# Antibody replacements at the surface of FlhD

An aspartate lies one helical turn from a glutamate near the N terminus of the target, the flagellar transcriptional regulator FlhD of Bordetella avium.

Target sequence: MNTTDSSLLADIREVNLSYLLLAQRMLRQDHAASMFRLGFSTEVADILMRLSPAQLVKLASSSSVLCRFRFDDYGLLSALTQDVLGGALQQAHATILLAKQPVEEIA

Starting antibody Fv: VH: QVQLVQSGAEVKKPGASVKVSCKASGYNFLVFYIHWVRQAPGQGLEWMGWIFPILGDTNYAQKVQGRVTMTADTSTSTAYMDLRSLRSDDTAVYYCARRGFGYRLGVWGQGTTVTVSS VL: DIVMTQTPLSLSVTPGQPASISCKSSQSLLDSDGINLLYWYLQKPGQPPQLLIYEASNRFSGVPDRFSGSGSGTDFTLKISRVEAEDVGIYYCMQRLQDPVTFGQGTKVEIK

Co-folded model of the target and the binder:
């Protein structure tokens, strides 16, 4: 009998499952474009495409959110917390923004 | 927009079965539990169980265990609740509800009245 | 099974006045993360239940800020700071710490 004693873990599973199902659908429609949009290697994409529903649920049942936040530009994130940029961006934040590079899977 | 639309009212005799449908739209049916809750005339809410559509896994309240089957048709995004061996005390409005994040039963069907009378 | 007990079972309120509803559980509703797994619903006449408060104190989307939830463990309270005509109905608390999910008996709120 399932218990529901952790709300956060159940929520993480639902997010992960939605993400994995979306990824599978994207890869079926346009495999190469979707690899770039998802940030997947060929190996990850191929494995994901073959997972059964039970395997997807098991993978989704992680204590971690599986999708990676790819927008990790600190300066832009700071700007989003200020509706009009009425508080000027810190110069250090702008420097971090310009120095930061996206994390890429394989090339 | 997220919607649950239930099948129409049913009148049944004791010993018969009823199958109530709950058609989902506006969200990914596979990843959210569907709960069933009933309410006898003039009484409070009674939880009946849930189904997890992607696996078809269910959990039933003890009071209806053995008489209920909950299913999901993923091709039509429709959940079903089949209650057998009906008794007069099964007369109730039957609701389906989607379990959202944080166990939020925030979207409910309109209800299906099932009347069991001889 | 976790028993949920509401008081009062019926409440008549003058429009614009506050109302308060108590819900007590037979055991603590705190989960392993310290979250109270207690929910409040309103069922207006002829309608399905609608979620008001989740996890004891969080208002659901679209719920006016005159509704507030408080409490922890076994004792919970729903408050309506100023009752309006649209608030008439039966209020239920619900626990989901363990199956079976259980509801309180309901509190009928009327305008006098």
């Amino acid at each position: 009998m399932n218990t529901t004693d952790s709300s956060l873990l159940a929520d993480i599973r639902e997010v992960n499952l939605s993400y994995l199902l979306l990824a599978q659908r994207m890869l079926r429609q346009d495999h190469a474009a979707s690899m770039f949009r998802l940030g997947f290697s060929t190996e990850v994409a191929d494995i994901l495409m073959r997972l059964s529903p039970a395997q997807l649920v098991k993978l989704a049942s992680s204590s971690s959110v599986l999708c990676r936040f790819r927008f990790d530009d600190y300066g832009l994130l700071s700007a989003l917390t200020q509706d009009v940029l009425g508080g000027a961006l810190q110069q250090a934040h702008a420097t971090i923004l310009l120095a930061k590079q996206p994390v890429e899977e394989i090339a | 927009q997220v919607q649950l639309v239930q099948s129409g009212a049913e009148v049944k005799k004791p010993g018969a079965s009823v199958k109530v449908s709950c058609k989902a739209s506006g969200y990914n049916f596979l990843v959210f539990y569907i709960h069933w809750v009933r309410q006898a005339p003039g009484q409070g809410l009674e939880w009946m169980g849930w189904i997890f559509p992607i696996l078809g896994d269910t959990n039933y309240a003890q009071k209806v265990q053995g008489r209920v089957t909950m299913t999901a048709d993923t091709s039509t995004s429709t959940a079903y609740m089949d209650l057998r061996s009906l008794r007069s005390d099964d007369t109730a409005v039957y609701y389906c509800a989607r379990r959202g994040f944080g166990y939020r039963l925030g979207v409910w069907g309109q209800g299906t009245t099932v009347t069991v009378s001889s | 099974d976790i028993v949920m007990t509401q008081t009062p079972l019926s409440l008549s309120v003058t429009p614009g006045q506050p109302a308060s509803i108590s819900c007590k559980s037979s055991q603590s509703l705190l989960d392993s993360d310290g979250i109270n797994l207690l929910y409040w619903y309103l069922q207006k006449p002829g309608q399905p239940p609608q979620l008001l408060i989740y996890e004891a104190s969080n208002r659901f989307s679209g719920v006016p800020d005159r509704f507030s939830g408080s409490g922890s463990g076994t004792d919970f309270t729903l408050k309506i700071s100023r009752v309006e005509a649209e608030d008439v109905g039966i209020y239920y608390c619900m626990q989901r710490l363990q199956d079976p999910v259980t509801f309180g008996q309901g509190t009928k709120v009327e305008i006098k």

Every structure and binding effect described here is predicted by computation, not measured. Numbering runs sequentially along each chain. Each candidate is built on and compared with the incumbent, the best design so far, and its replacements are discarded unless stated otherwise.

## CDR-H2, CDR-H3 and CDR-L1

The first candidate carries heavy-chain Asn59Thr and light-chain Leu37Lys. The starting antibody cannot be placed reliably on FlhD, so the original contacts are unknown. The pair is expected to reduce affinity. Placement remains uncertain and offers no explanation.

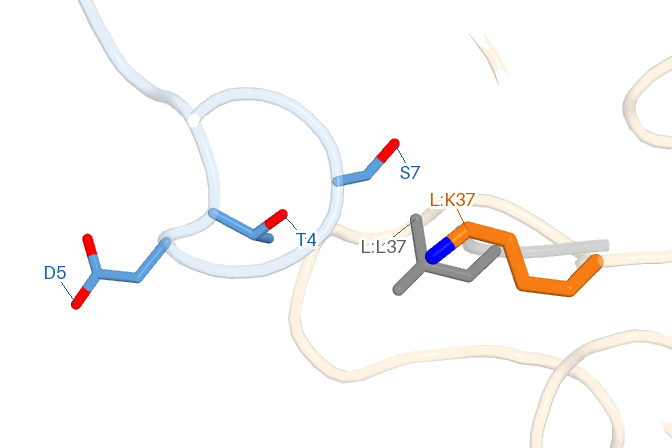
Light-chain Leu37Lys is shown with target Thr4, Asp5 and Ser7 (old side chain gray, new orange, target blue). These views use one predicted model apiece and draw its polar contacts as dashes; only those that persist from model to model count as bonds in the text.

From the same start come heavy-chain Gly100His + Tyr103Thr and light-chain Ser32Asn. This candidate is expected to enhance affinity and becomes the incumbent. The antibody now takes a defined position, yet none of the new residues touches FlhD consistently. An indirect effect on loop shape is possible.

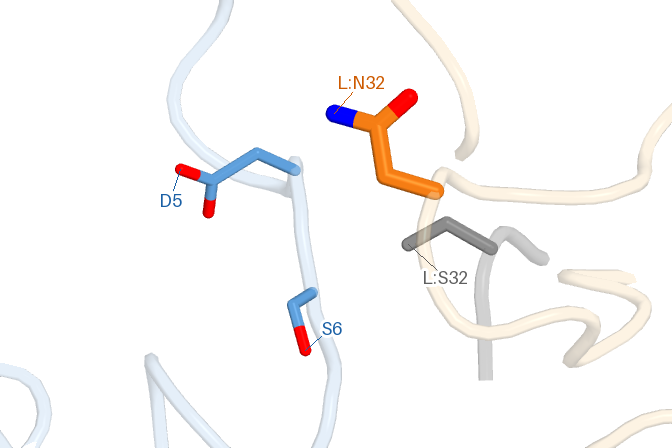
Light-chain Ser32Asn appears with target Asp5 and Ser6.

## The heavy-chain loops and their light-chain neighbours

Heavy-chain Phe32Tyr alters a CDR-H1 ring resting on target Glu14, while light-chain Arg96Tyr alters a CDR-L3 residue grazing target Thr3 and Thr4. Reduced affinity is expected. The complex is too uncertain to implicate either tyrosine.

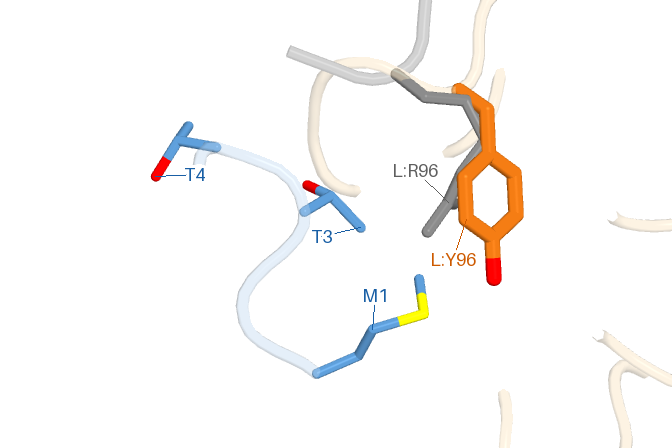
Light-chain Arg96Tyr is drawn with target Met1, Thr3 and Thr4.

In CDR-H2, heavy-chain Trp50His + Leu55Val shrinks a tryptophan hydrogen-bonded to target Thr3 and a leucine lying against target Pro53, Ala54 and Val57. Affinity is expected to stay about the same. Whether the smaller residues keep those contacts is unresolved, as the placement becomes unreliable.

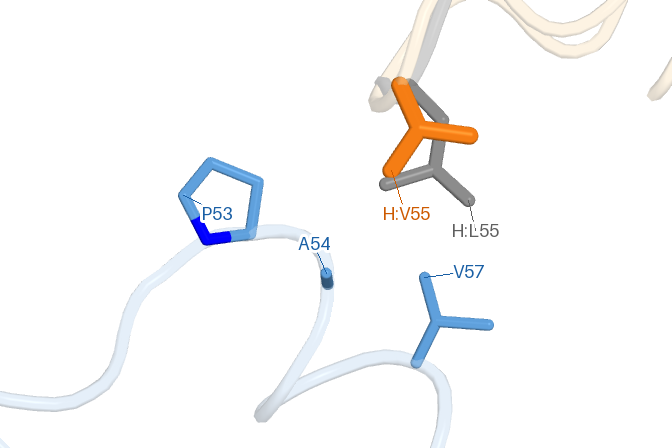
Heavy-chain Leu55Val appears with target Pro53, Ala54 and Val57.

Heavy-chain Arg99Tyr replaces the CDR-H3 arginine that forms salt bridges with target Asp11 and Glu14. It comes with light-chain Asp31Tyr + Arg96Asn + Gln98Asn, where the aspartate contacts target Ser6 and the others skim target Thr4. The set is expected to reduce affinity greatly. No dependable complex emerges; lost charge pairing is a plausible but unisolated cause.

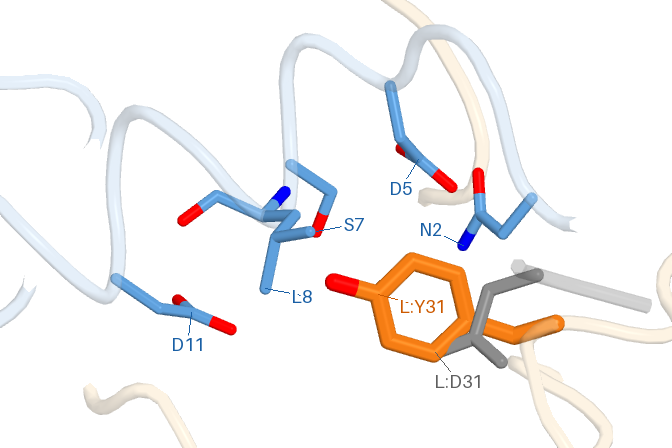
Light-chain Asp31Tyr is shown with target Asn2, Asp5, Ser7, Leu8 and Asp11, the old antibody superimposed on the new.

Heavy-chain Phe101His + Gly102Arg changes a ring contacting target Asp11 and Val15 and a glycine whose backbone hydrogen-bonds to that aspartate. Together they are expected to reduce affinity. The new geometry is unclear, but the more polar pair may disturb the fit of CDR-H3.

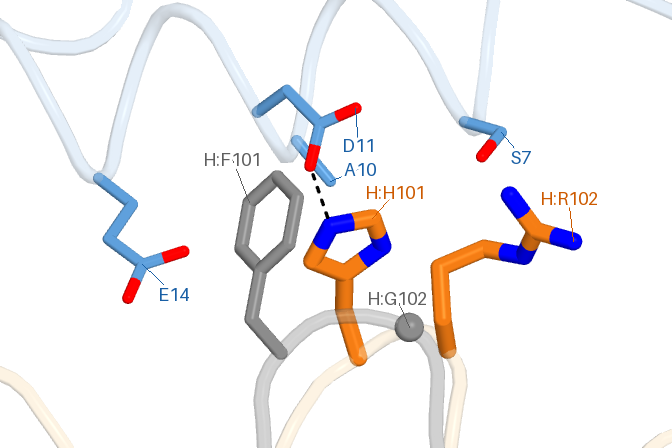
Heavy-chain Phe101His + Gly102Arg is shown with target Ser7, Ala10, Asp11 and Glu14, the old antibody superimposed on the new.

The same glycine changes in heavy-chain Tyr33Asp + Gly102Phe with light-chain Arg96Tyr; both other original residues touch target Thr3, the arginine only faintly. Little change in affinity is expected. Heavy-chain Asp33 grazes target Met1 and Arg13, while heavy-chain Phe102 and Asn28 reach target Val103 and Ala107, respectively. These C-terminal contacts may offset losses, including the hydrogen bond from light-chain Asp33 to target Ser6.

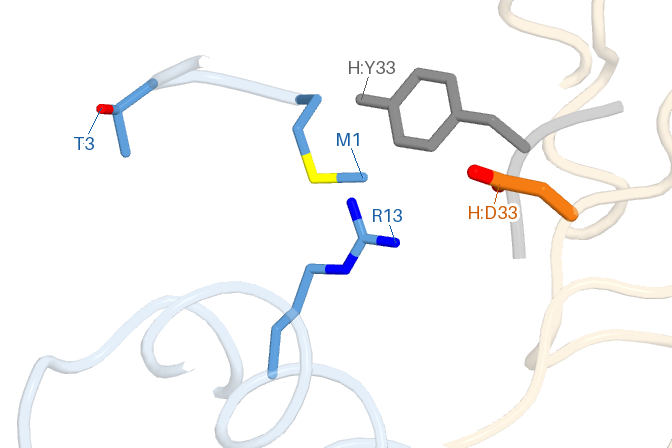
Heavy-chain Tyr33Asp appears with target Met1, Thr3 and Arg13.

Another candidate joins heavy-chain Ile54Leu + Arg104Tyr to light-chain Ile35Asp + Gln98Thr. Heavy-chain Ile54 nestles among target Leu17, Leu21, Pro53 and Val57, whereas the others make marginal contact at most. A large reduction in affinity is expected. Altered branching could spoil that hydrophobic fit, although no reliable structure supports singling it out.

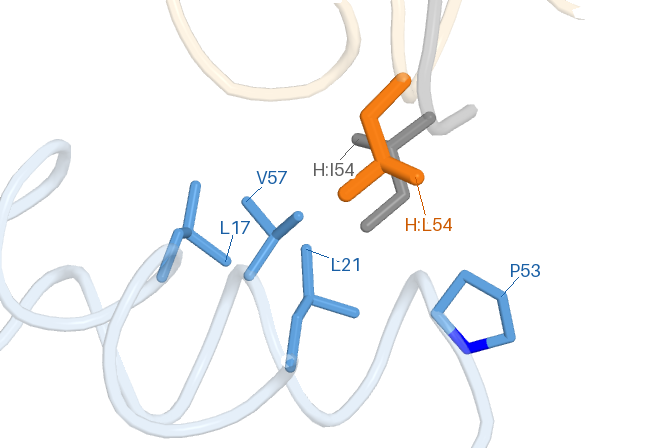
Heavy-chain Ile54Leu is drawn with target Leu17, Leu21, Pro53 and Val57.

Heavy-chain Tyr33Gly + Phe52Tyr changes rings resting on target Thr3 and Val57, respectively, alongside peripheral light-chain Arg96Asn. The combination is expected to reduce affinity. Its contacts cannot be assigned, but glycine may leave a gap or loosen CDR-H1.

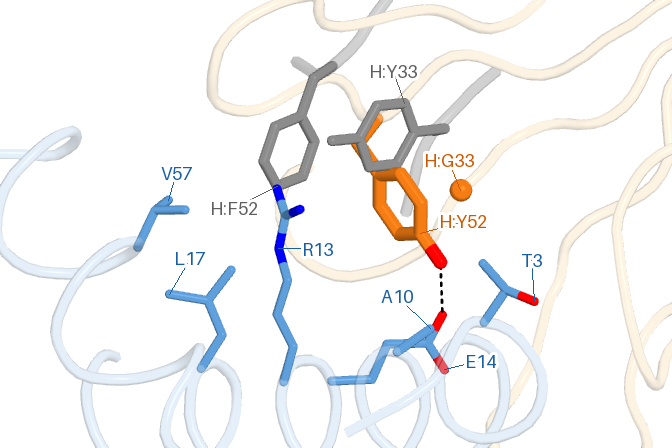
Heavy-chain Tyr33Gly + Phe52Tyr appears with target Thr3, Ala10, Arg13, Glu14, Leu17 and Val57.

Heavy-chain Phe101Leu removes the ring beside target Asp11 and Val15, and light-chain Gln98Ser shortens a residue grazing target Thr4. Expected affinity is essentially unchanged. The leucine keeps target Asp11 and trades Val15 for Glu104. Heavy-chain Tyr33 gains a hydrogen bond to target Arg13 as heavy-chain Val31 loses contacts, so the effects may cancel.

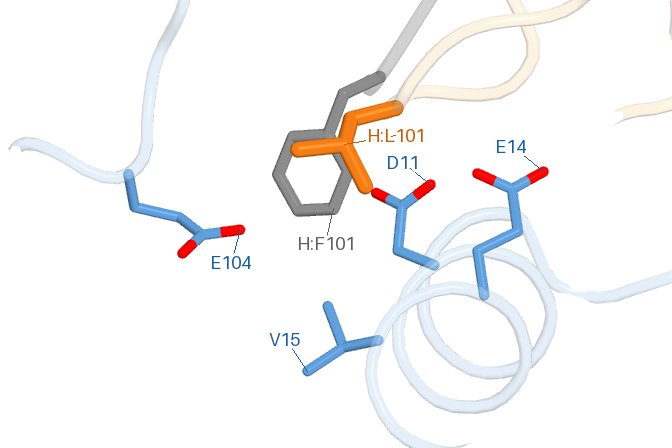
Heavy-chain Phe101Leu is shown with target Asp11, Glu14, Val15 and Glu104.

Heavy-chain Phe52Met replaces the ring on target Val57, together with light-chain Leu97His + Gln98Ser at two positions brushing target Thr4. This candidate is expected to leave affinity much as it is. The histidine hydrogen-bonds to target Thr4, but the methionine only grazes target Arg13, and heavy-chain Ile54 loses target Leu21. Polar gains may balance poorer hydrophobic packing.

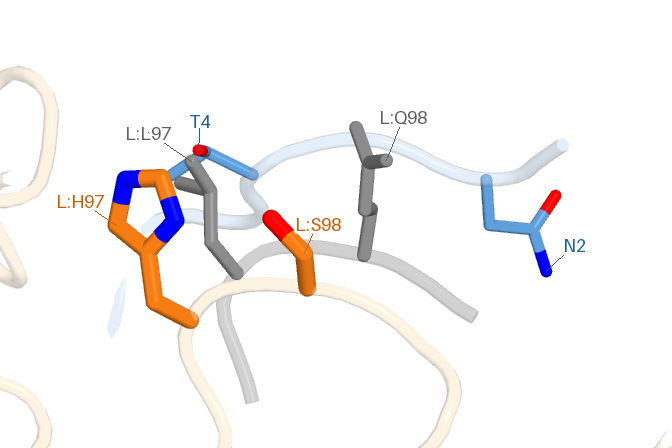
Light-chain Leu97His + Gln98Ser appears with target Asn2 and Thr4.

## CDR-H1, CDR-H3 and the interface rim

Heavy-chain Tyr33Leu + Arg104Ala is combined with light-chain Phe60Ala. The tyrosine contacts target Thr3, the arginine skims target Ser6, Ser7 and Ala10, and the CDR-L2 phenylalanine has no persistent target partner. Sharply reduced affinity is expected. Placement becomes uncertain; removing so much bulk may weaken support for the loops.

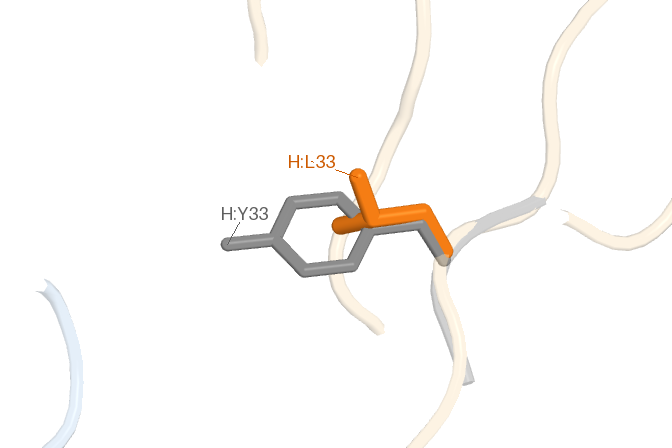
Heavy-chain Tyr33Leu is shown with the old antibody superimposed on the new and no target residue near enough to draw.

Heavy-chain Phe32Gln + Arg99Lys + Phe101Lys replaces the rings and arginine around target Asp11 and Glu14. The replacements are expected to reduce affinity. Although the complex is poorly defined, this suggests that added positive charge cannot substitute for ring packing and arginine's broad hydrogen-bonding group.

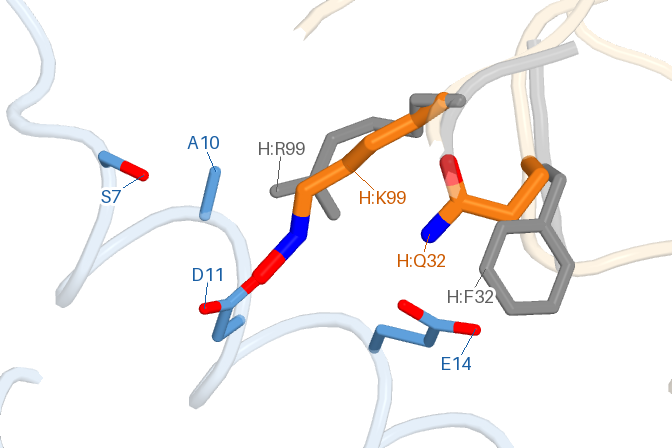
Heavy-chain Phe32Gln + Arg99Lys appears with target Ser7, Ala10, Asp11 and Glu14.

Heavy-chain His100Gly + Arg104Gly with light-chain Asn32Ser restores two starting residues at positions lacking stable contacts and removes the rim arginine. This is expected to reduce affinity. The antibody loses its defined position, perhaps because two extra glycines make CDR-H3 too flexible.

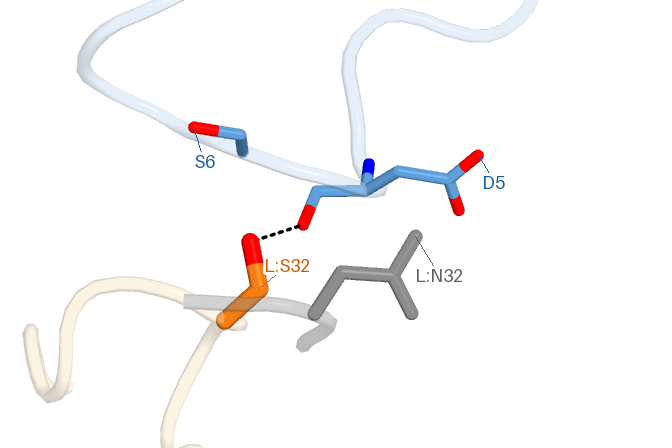
Light-chain Asn32Ser is drawn with target Asp5 and Ser6.

Heavy-chain Asn28Trp + Val31Tyr + Phe32His + Arg104His changes that arginine and much of CDR-H1. The asparagine grazes target Leu21, the valine meets target Glu14, Leu17 and Ser18, and the phenylalanine shares the glutamate. A steep reduction in affinity is expected. Larger rings may crowd the target helix, though the resulting placement is doubtful.

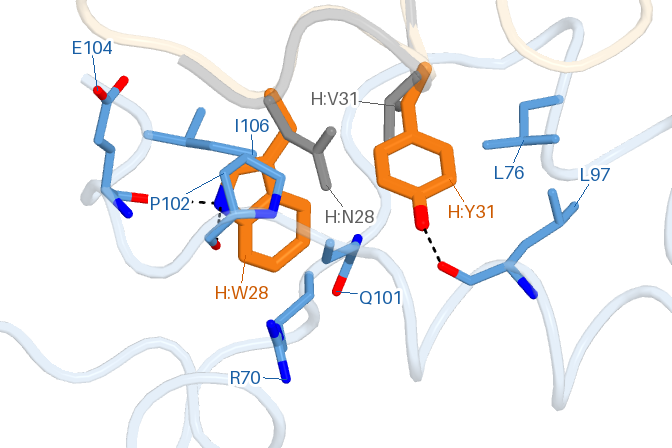
Heavy-chain Asn28Trp + Val31Tyr is shown with target residues including Arg70, Leu76, Leu97 and Glu104, the old antibody superimposed on the new.

Heavy-chain Phe32Tyr + Ile54Leu + Arg104Tyr with light-chain Arg96His revisits the ring on target Glu14, the isoleucine in the hydrophobic patch and two peripheral arginines. The candidate is expected to reduce affinity. Its contacts are unresolved. Each heavy-chain replacement also occurs in an earlier unfavourable candidate, but never alone.

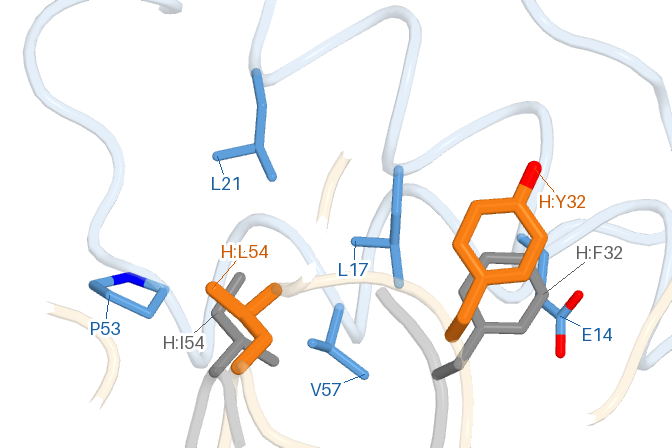
Heavy-chain Phe32Tyr + Ile54Leu appears with target Glu14, Leu17, Leu21, Pro53 and Val57.

## Around target Val57, Glu14 and Asp5

Heavy-chain Phe52Tyr + Asp57Glu adds a hydroxyl to the ring on target Val57 and lengthens an acidic residue with no lasting target contact. The pair is expected to enhance affinity and is carried forward. The tyrosine still rests on target Val57 and the glutamate finds no steady partner, so contacts do not explain the gain.

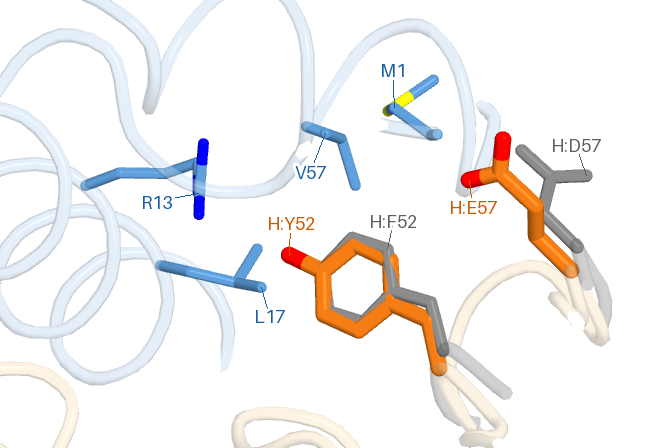
Heavy-chain Phe52Tyr + Asp57Glu is shown with target Met1, Arg13, Leu17 and Val57.

Next comes heavy-chain Phe32Pro + Ile34Leu + Thr103Gly with light-chain Asn32Ser. In this incumbent the phenylalanine contacts target Glu14, the isoleucine has no stable target contact, the threonine meets target Ser7, and the asparagine packs against and hydrogen-bonds to target Asp5. Enhanced affinity is expected, and all four replacements are retained. The serine preserves the hydrogen bonds to the target backbone, while the proline and glycine touch FlhD only lightly. With less direct packing, the benefit may come from loop conformation.

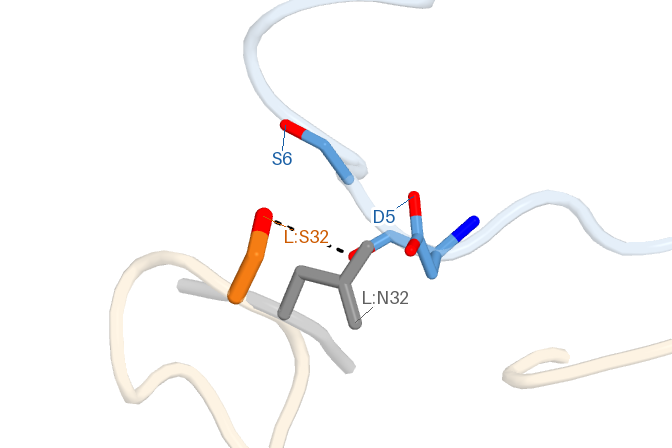
Light-chain Asn32Ser appears with target Asp5 and Ser6.

Heavy-chain Tyr52Phe + Arg104Ala is paired with light-chain Asp33Tyr + Arg96Asn. The original tyrosine contacts target Val57, the aspartate hydrogen-bonds to target Ser6, and neither arginine now engages FlhD consistently. No appreciable change in affinity is expected. Heavy-chain Phe52 adds target Leu17, and light-chain Tyr33 lies against target Ser6, Leu8 and Leu9. The added packing may be offset by lost hydrogen bonds, including one between the backbones of light-chain Ser32 and target Asp5.

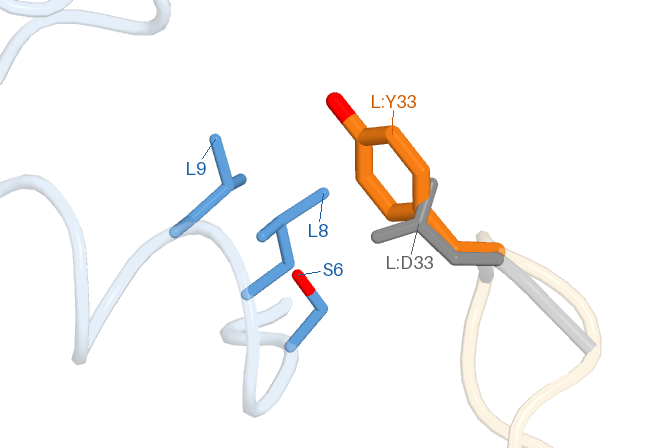
Light-chain Asp33Tyr is drawn with target Ser6, Leu8 and Leu9.

## The whole interface

The best design overall: VH: QVQLVQSGAEVKKPGASVKVSCKASGYNFLVPYLHWVRQAPGQGLEWMGWIYPILGETNYAQKVQGRVTMTADTSTSTAYMDLRSLRSDDTAVYYCARRHFGGRLGVWGQGTTVTVSS VL: DIVMTQTPLSLSVTPGQPASISCKSSQSLLDSDGINLLYWYLQKPGQPPQLLIYEASNRFSGVPDRFSGSGSGTDFTLKISRVEAEDVGIYYCMQRLQDPVTFGQGTKVEIK

It differs from the start by heavy-chain Phe32Pro + Ile34Leu + Phe52Tyr + Asp57Glu + Gly100His + Tyr103Gly, with the light chain back at its original sequence. Together these replacements are expected to enhance affinity greatly, and the interface is modelled with moderate confidence.

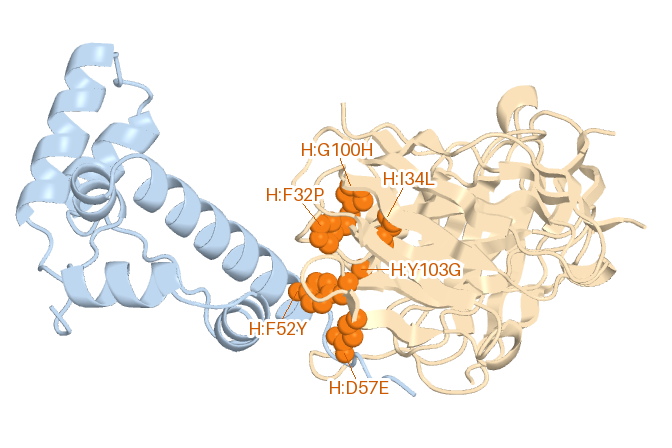
The final complex shows the target in pale blue, the antibody in pale orange and side chains differing from the start as orange spheres.

The predictions favour an arginine at heavy-chain position 99, paired with target Asp11 and Glu14. Beside it, heavy-chain position 101 suits a hydrophobic residue, phenylalanine or leucine, and heavy-chain Gly102 offers a backbone hydrogen bond to the same aspartate.

The target patch of Leu17, Leu21, Pro53, Ala54 and Val57 suits aliphatic heavy-chain Leu30, Val31, Ile54 and Leu55, with an aromatic ring at heavy-chain position 52. Heavy-chain Tyr33 hydrogen-bonds to target Arg13, and small polar light-chain Asp31, Ser32 and Asp33 do likewise along target Asp5 to Ser7.

The predicted gains come from grouped replacements around these contacts, so none earns individual credit. The combinations most disfavoured include those that remove the charge of heavy-chain Arg99, add bulk to CDR-H1, alter heavy-chain Ile54 together with the rim, or trim several large side chains at once.